The target is the TtsA-like glycoside hydrolase family 108 domain-containing protein from Acetobacter, possibly a single domain of it.

Target sequence: MTGQNFDACLDFVRTAEGGYSEDPKDLGNWLPDENGRKGVLIGSHYGVSAAMLASWKKPHPVSPDDMRNLDLDTFDAIARSRFWNPLVCTALPPGLDLMVFDFGWNCGVSASARLLQRMVGVTMDGCIGPQTLAALNQMNASDLLPQIDPENLATLHARLGLPPSSGIGPEVKRALECRQTMALLLVLVLSGMQEREYRVRAGFRRWGRGWLARTKRRTETALALVVAAKGRETASGMY

Starting minibinder sequence: SKERIEAAANLVEAVEEIDDRPPRFNRASVEKYKRIAEDQLDAPDPDDSPAGREAVRQLERAAARLEEILREM

Backbone model:
Amino acid sequence: MTGQNFDACLDFVRTAEGGYSEDPKDLGNWLPDENGRKGVLIGSHYGVSAAMLASWKKPHPVSPDDMRNLDLDTFDAIARSRFWNPLVCTALPPGLDLMVFDFGWNCGVSASARLLQRMVGVTMDGCIGPQTLAALNQMNASDLLPQIDPENLATLHARLGLPPSSGIGPEVKRALECRQTMALLLVLVLSGMQEREYRVRAGFRRWGRGWLARTKRRTETALALVVAAKGRETASGMY
Amino acid sequence: SKERIEAAANLVEAVEEIDDRPPRFNRASVEKYKRIAEDQLDAPDPDDSPAGREAVRQLERAAARLEEILREM
């Protein structure tokens, strides 16, 4: 459990979401009026929508200036309360925490939890609890390798220093016997699941290019977090 | 009516946005959209044109979907 992982994951979200936006074409920048029209243009900031900030500040009103001046401490608090803690990201391996956290930011906590639960083969109730975490900790290469997409298998081979002809065979399984290389596989399998989830959403035609680009960046950053955690573990001398 | 047809189009857009990017909306927003759909359905409107009938269907589907979303929240 480290505040360092949260800070890195939050920085990814902040950077991906960008600064203050008042784009009138984004319905998330509006608070609706009584007639269902777009209502009052509040904007968004760091991915905090008009409705998200309104809920956070309730019963106090929200103005465009409140959103424009959204400070990082408030962004941090919202992110922790609405996404990080409900997804139990502190209990997830480095890298996988980012995958689950950022997908939760885009598609919701329950949807993100259900993808993780599908991957580890437990009830998809959308609530990460002890059974989900126990199943995650017991995953092995044989359970996960059949789930990997071909593009991500090629990435896995490259990261393991293995030729493409290895497929999902014994050399790959042997390389995955350590915790750090298993984390690479977990990230890559979940990445493919997240991409498939975006592709079946009604809004894919409208938003899909951005969603896929973010999935690519999310996955690259998550793989880097796995490597960074390995370096810290080796330097500690405990292994 | 023109009002009902416009409200229906607004609700179709809102439901799509909520389904695609749920965290950008809260319970209050979803409740407001559902109430708007229900109020439009309850209002007297003798418009029996094809556009009027489609608006009624859109409002009914939107209200049902929004109720489902609220139960999941």

Every structure and binding verdict here is a computed prediction, not a measurement.

Which is predicted to bind the target more strongly, the D20G variant or the starting design, our first reference? Neither; they look equivalent. In the binder's first helix, D20 hydrogen-bonds to the backbone of target G203 and rests against target W211. Glycine gives up both contacts, while binder E17 gains contacts with target L27 and W207, which may offset this and other losses. The reference stays.

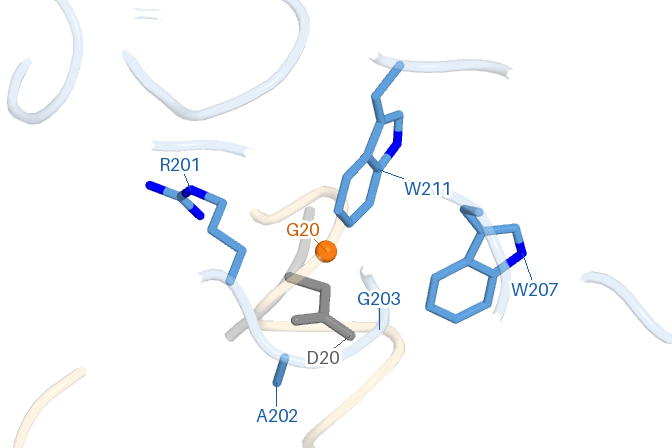
D20G near target G203, W207 and W211, with the old side chain in gray, the new in orange and target residues in blue. Dashes in these pictures mark polar contacts in a single prediction; the text follows the consensus of the predictions, so the two can differ.

Would you class P22I as affinity-enhancing, affinity-reducing or neutral? Affinity-reducing, by prediction. In the binder's loop, P22 sits against target C107, whereas isoleucine finds no lasting partner. Neighboring P23 also loses target N106, and two salt bridges disappear. Proline's rigid ring probably helps shape the loop for this surface, and P22 is retained.

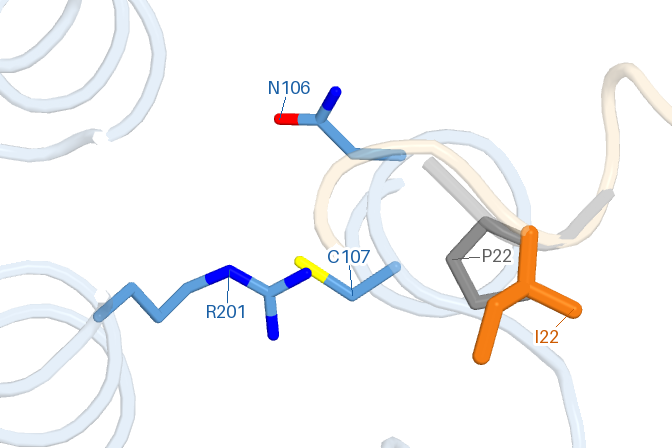
P22I beside target N106, C107 and R201.

How does S29W look for binding? Poor; predicted binding deteriorates. S29, in the binder's second helix, lies against target P32. The tryptophan variant cannot be placed reliably on the target, so its contacts are unknown, but a large ring may not fit where serine does. The edit is dropped.

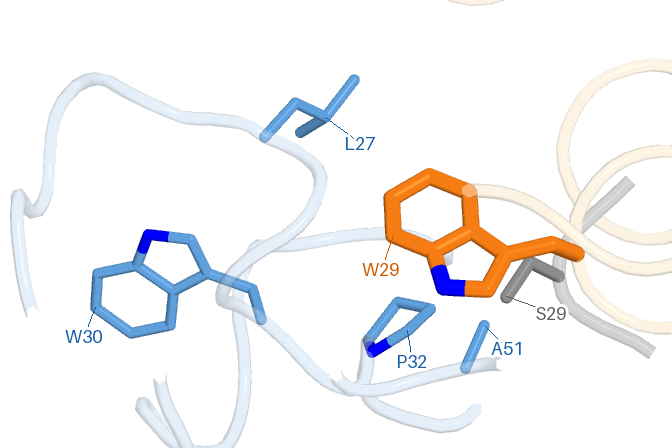
S29W among target L27, W30, P32 and A51.

Does R21F make this a weaker binder? No, it is predicted to be a stronger one. Arginine at this loop position forms a salt bridge with target D26, while phenylalanine settles against target W207 and W211. Covering those aromatic surfaces plausibly pays more than a charge pair that must compete with water. R21F is carried forward in the new reference.

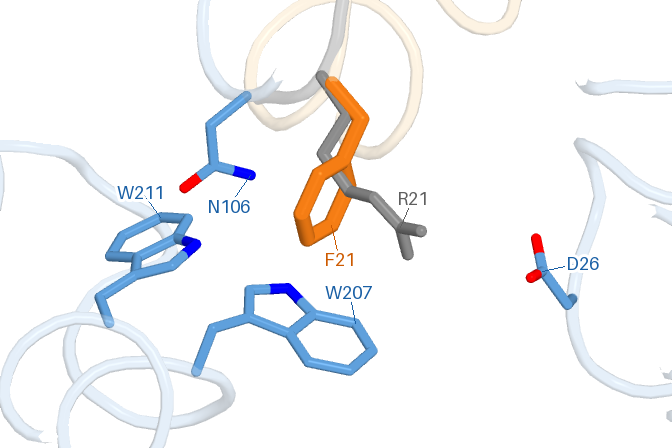
R21F with target D26, N106, W207 and W211.

Is it correct to say that F21P outperforms this reference? No, it underperforms in predicted binding. The binder adopts a different pose, and a backbone hydrogen bond to target W207 replaces phenylalanine's packing against both tryptophans. That supports the idea that the aromatic ring matters, although proline may also reshape the loop. F21 stays.

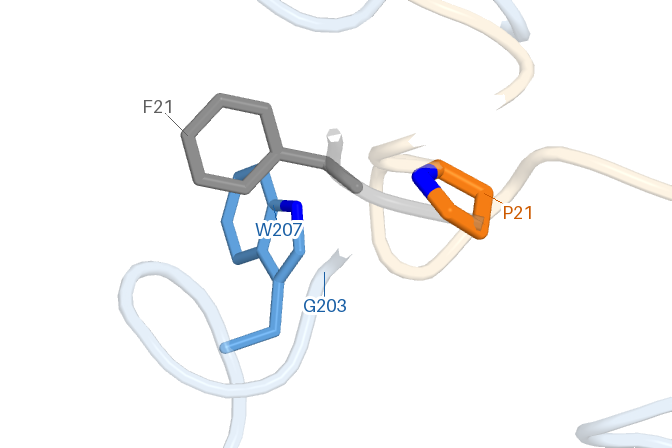
F21P near target G203 and W207, with the old binder laid onto the new pose.

How, does R24Y change binding? It sharply erodes predicted binding. R24, in the binder's loop, pairs with the charge of target D26 and holds target S49 through packing and a backbone hydrogen bond. No dependable arrangement emerges for the tyrosine variant. Losing the salt bridge may hurt this particular design, but there are no new contacts to check that against. R24 is kept.

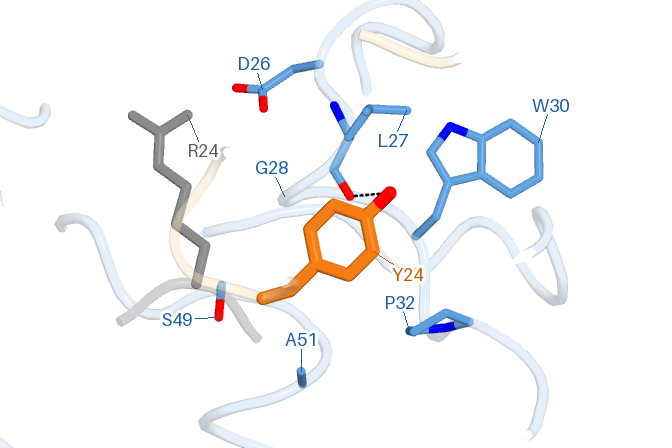
R24Y with target D26, G28, S49 and A51.

Rank N26H against the reference: which binds more strongly? The reference, by a wide predicted margin. The binder's loop residue N26 nestles against target A51 and hydrogen-bonds to its backbone and to target S55. With histidine, the binder's placement becomes uncertain. Perhaps the bulkier ring cannot reproduce the bonding geometry of the small amide. The edit is set aside.

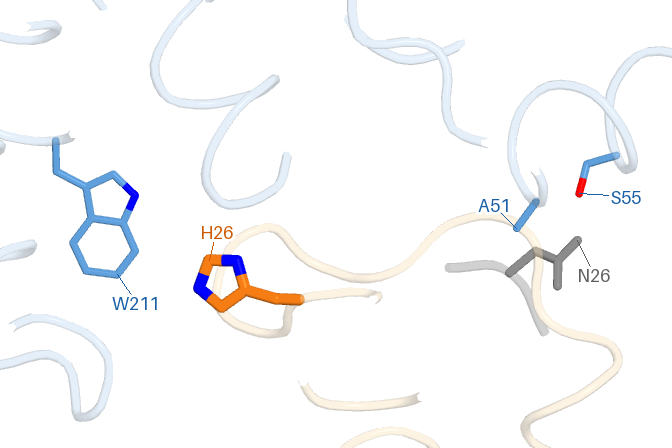
N26H near target A51, S55 and W211, with the variant laid onto the earlier design's pose.

Is A14L affinity-enhancing, affinity-reducing or neutral? It is modeled as affinity-reducing. A14, in the binder's first helix, only grazes target L27, and leucine makes fuller contact with it. Added hydrophobic contact often helps, so the contacts do not explain this result. Alanine remains.

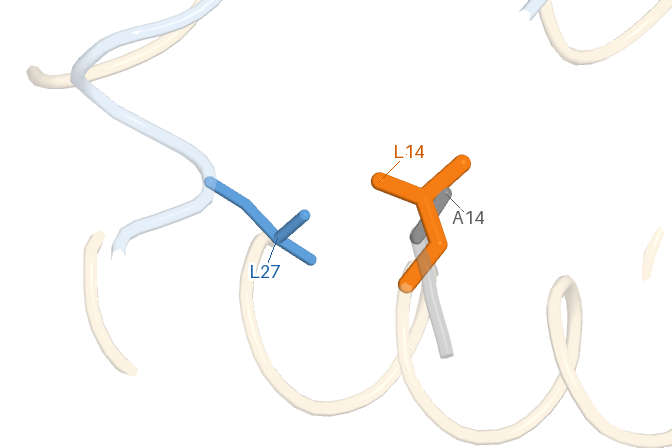
A14L beside target L27.

How does E17Q look for binding? Promising: predicted binding improves. In the binder's first helix, E17 touches target L27 and hydrogen-bonds to its backbone, but also puts a negative charge near target D26. Glutamine keeps the L27 contacts and adds a hydrogen bond to the backbone of target K25, while binder R24 gains contacts with target G28 and N29. The likely benefit is that a neutral amide removes the repulsion and can donate hydrogen bonds. E17Q joins the reference.

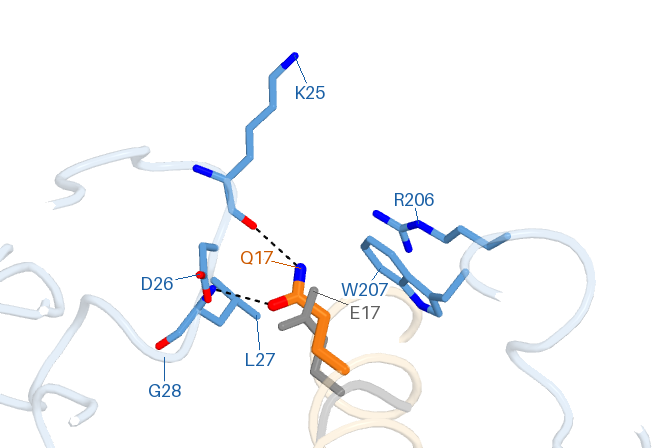
E17Q with target K25, D26, L27 and G28.

Does A28M weaken the binder? Yes, it is expected to bind far more weakly. A28, in the binder's second helix, just brushes target P32, and the methionine variant has no trustworthy pose. A light contact need not mean spare room, and the longer side chain may crowd the interface. A28 is kept.

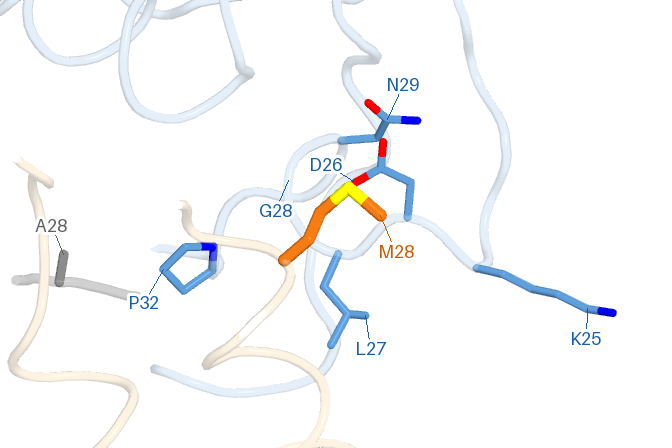
A28M near target L27, G28, N29 and P32, with the variant laid onto the earlier design's pose.

Is it correct that I36G outperforms the reference? Correct, as far as predicted binding goes. In the reference, I36 in the binder's second helix has no stable contact with the target, and glycine only skims target N35 and G36. Elsewhere, binder E3 gains a salt bridge with target R37, binder N26 a hydrogen bond to the backbone of target A51, and binder Y33 contact with target P32, though binder R24 loses its bond to target N29. Removing bulk may let the helices seat better. The edit is adopted.

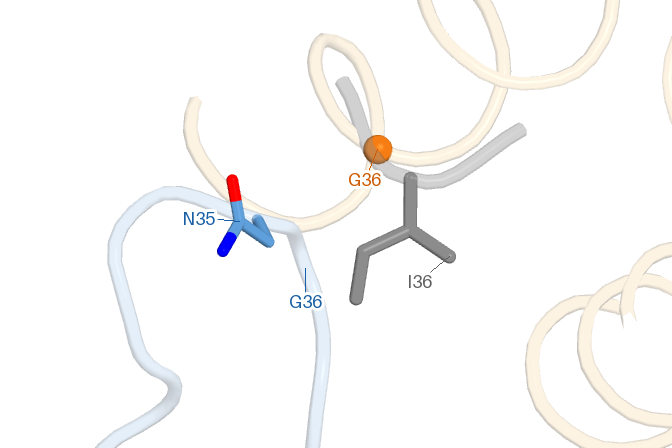
I36G beside target N35 and G36.

What does E13Q do to binding? It leaves predicted binding as is. E13, in the binder's first helix, forms a salt bridge with target R206, while glutamine lightly touches target K25 and L27. Binder D20 takes over the pairing with R206 and gives up contacts with target G203 and W211, so the rearrangement may roughly balance out. The reference is unchanged.

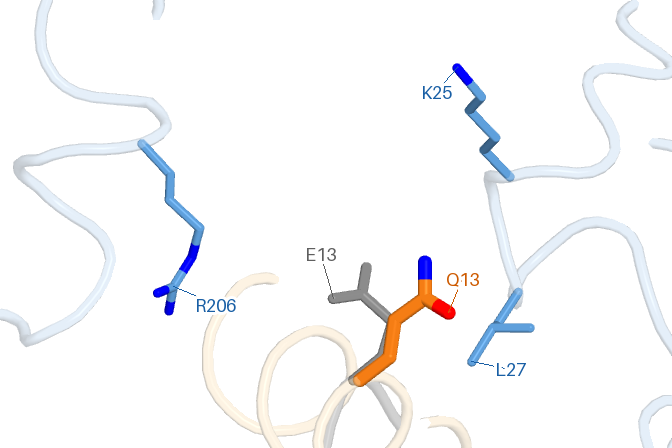
E13Q with target K25, L27 and R206.

Which binds more strongly, D20N or the reference? Neither; they are predicted to be about equal. Like aspartate, asparagine bonds to the backbone of target G203 and lies against target W207 and W211. It loses a hydrogen bond to W207, while binder E16 and Q17 gain packing there. Together with the glycine round, this suggests that binder position 20 does not need a charge. D20 stays.

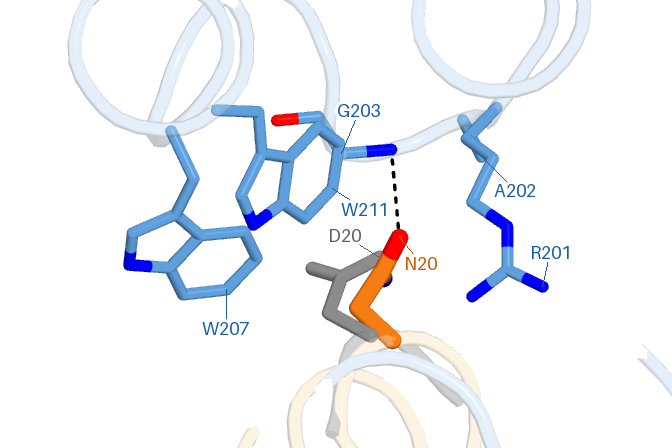
D20N near target G203, W207 and W211.

Would you call S29P affinity-enhancing, affinity-reducing or neutral? Strongly affinity-reducing, in the prediction. Proline keeps serine's contact with target P32 and adds target A51, but binder D20 loses hold of target W207, and binder N26 loses its hydrogen bond to target S55. Proline restricts the backbone and lacks an amide hydrogen, so it may distort the second helix and the adjoining loop. The edit is discarded.

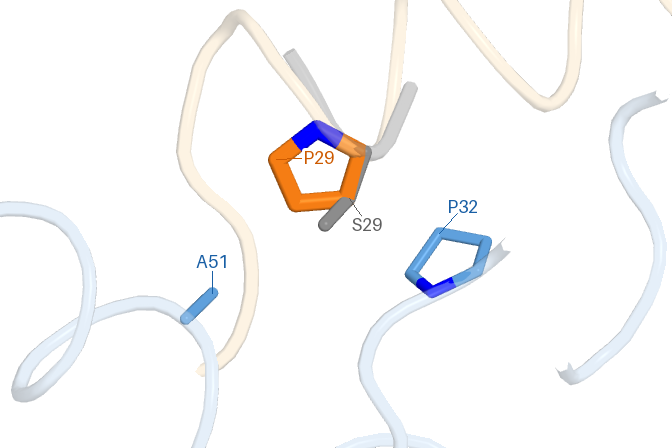
S29P beside target P32 and A51.

Is it correct that R24Y, made on the present reference, outperforms it? No; predicted binding is on par. Tyrosine loses the salt bridge with target D26 and the contact with target G28, but keeps both interactions with target S49, hydrogen-bonds to target E17 and rests against target M52. These new contacts may compensate. The same edit fared far worse before E17Q+I36G were present, which suggests that its cost depends on the rest of the binder, though neither edit can be credited alone. R24 remains.

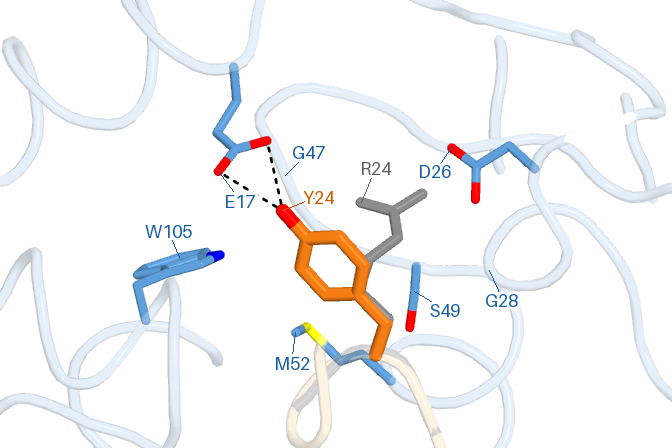
R24Y with target E17, D26, S49 and M52.

The best design overall carries E17Q+R21F+I36G. It is predicted to bind far better than the start, and its interface is modeled with confidence.

Final sequence: SKERIEAAANLVEAVEQIDDFPPRFNRASVEKYKRGAEDQLDAPDPDDSPAGREAVRQLERAAARLEEILREM

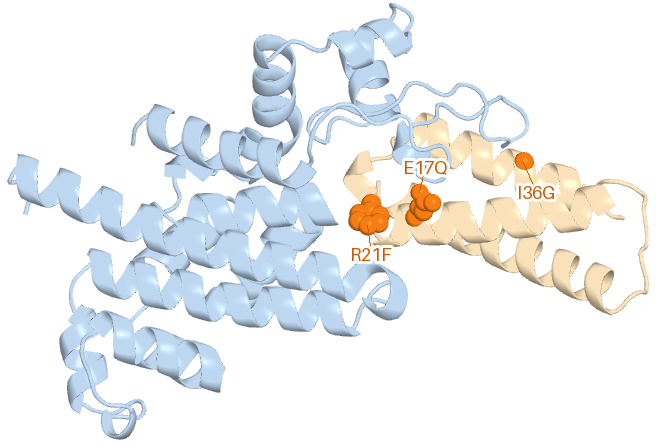
The final complex, with the target in pale blue, the binder in pale orange and the E17Q+R21F+I36G positions as orange spheres.

For this target, the predictions favor an interface centered on the binder's loop: an aromatic ring at position 21 against target W207 and W211, proline at 22 against target C107, and a small amide at 26 bonding to target A51 and S55. Binder P23 and F25 also pack against the target, though neither is varied here. Position 24 holds target S49 with arginine or, in the final background, tyrosine.

On the binder's helices, they favor a neutral hydrogen-bond donor at 17, facing the backbone of target K25 and L27, and small residues elsewhere: alanine at 14 and 28, serine at 29 and glycine at 36. Positions 13 and 20 tolerate the edits tried. They argue against a negative charge beside target D26, leucine at 14, histidine at 26, proline at 21 or 29, and added bulk at 28 or 29, where the binder meets target P32.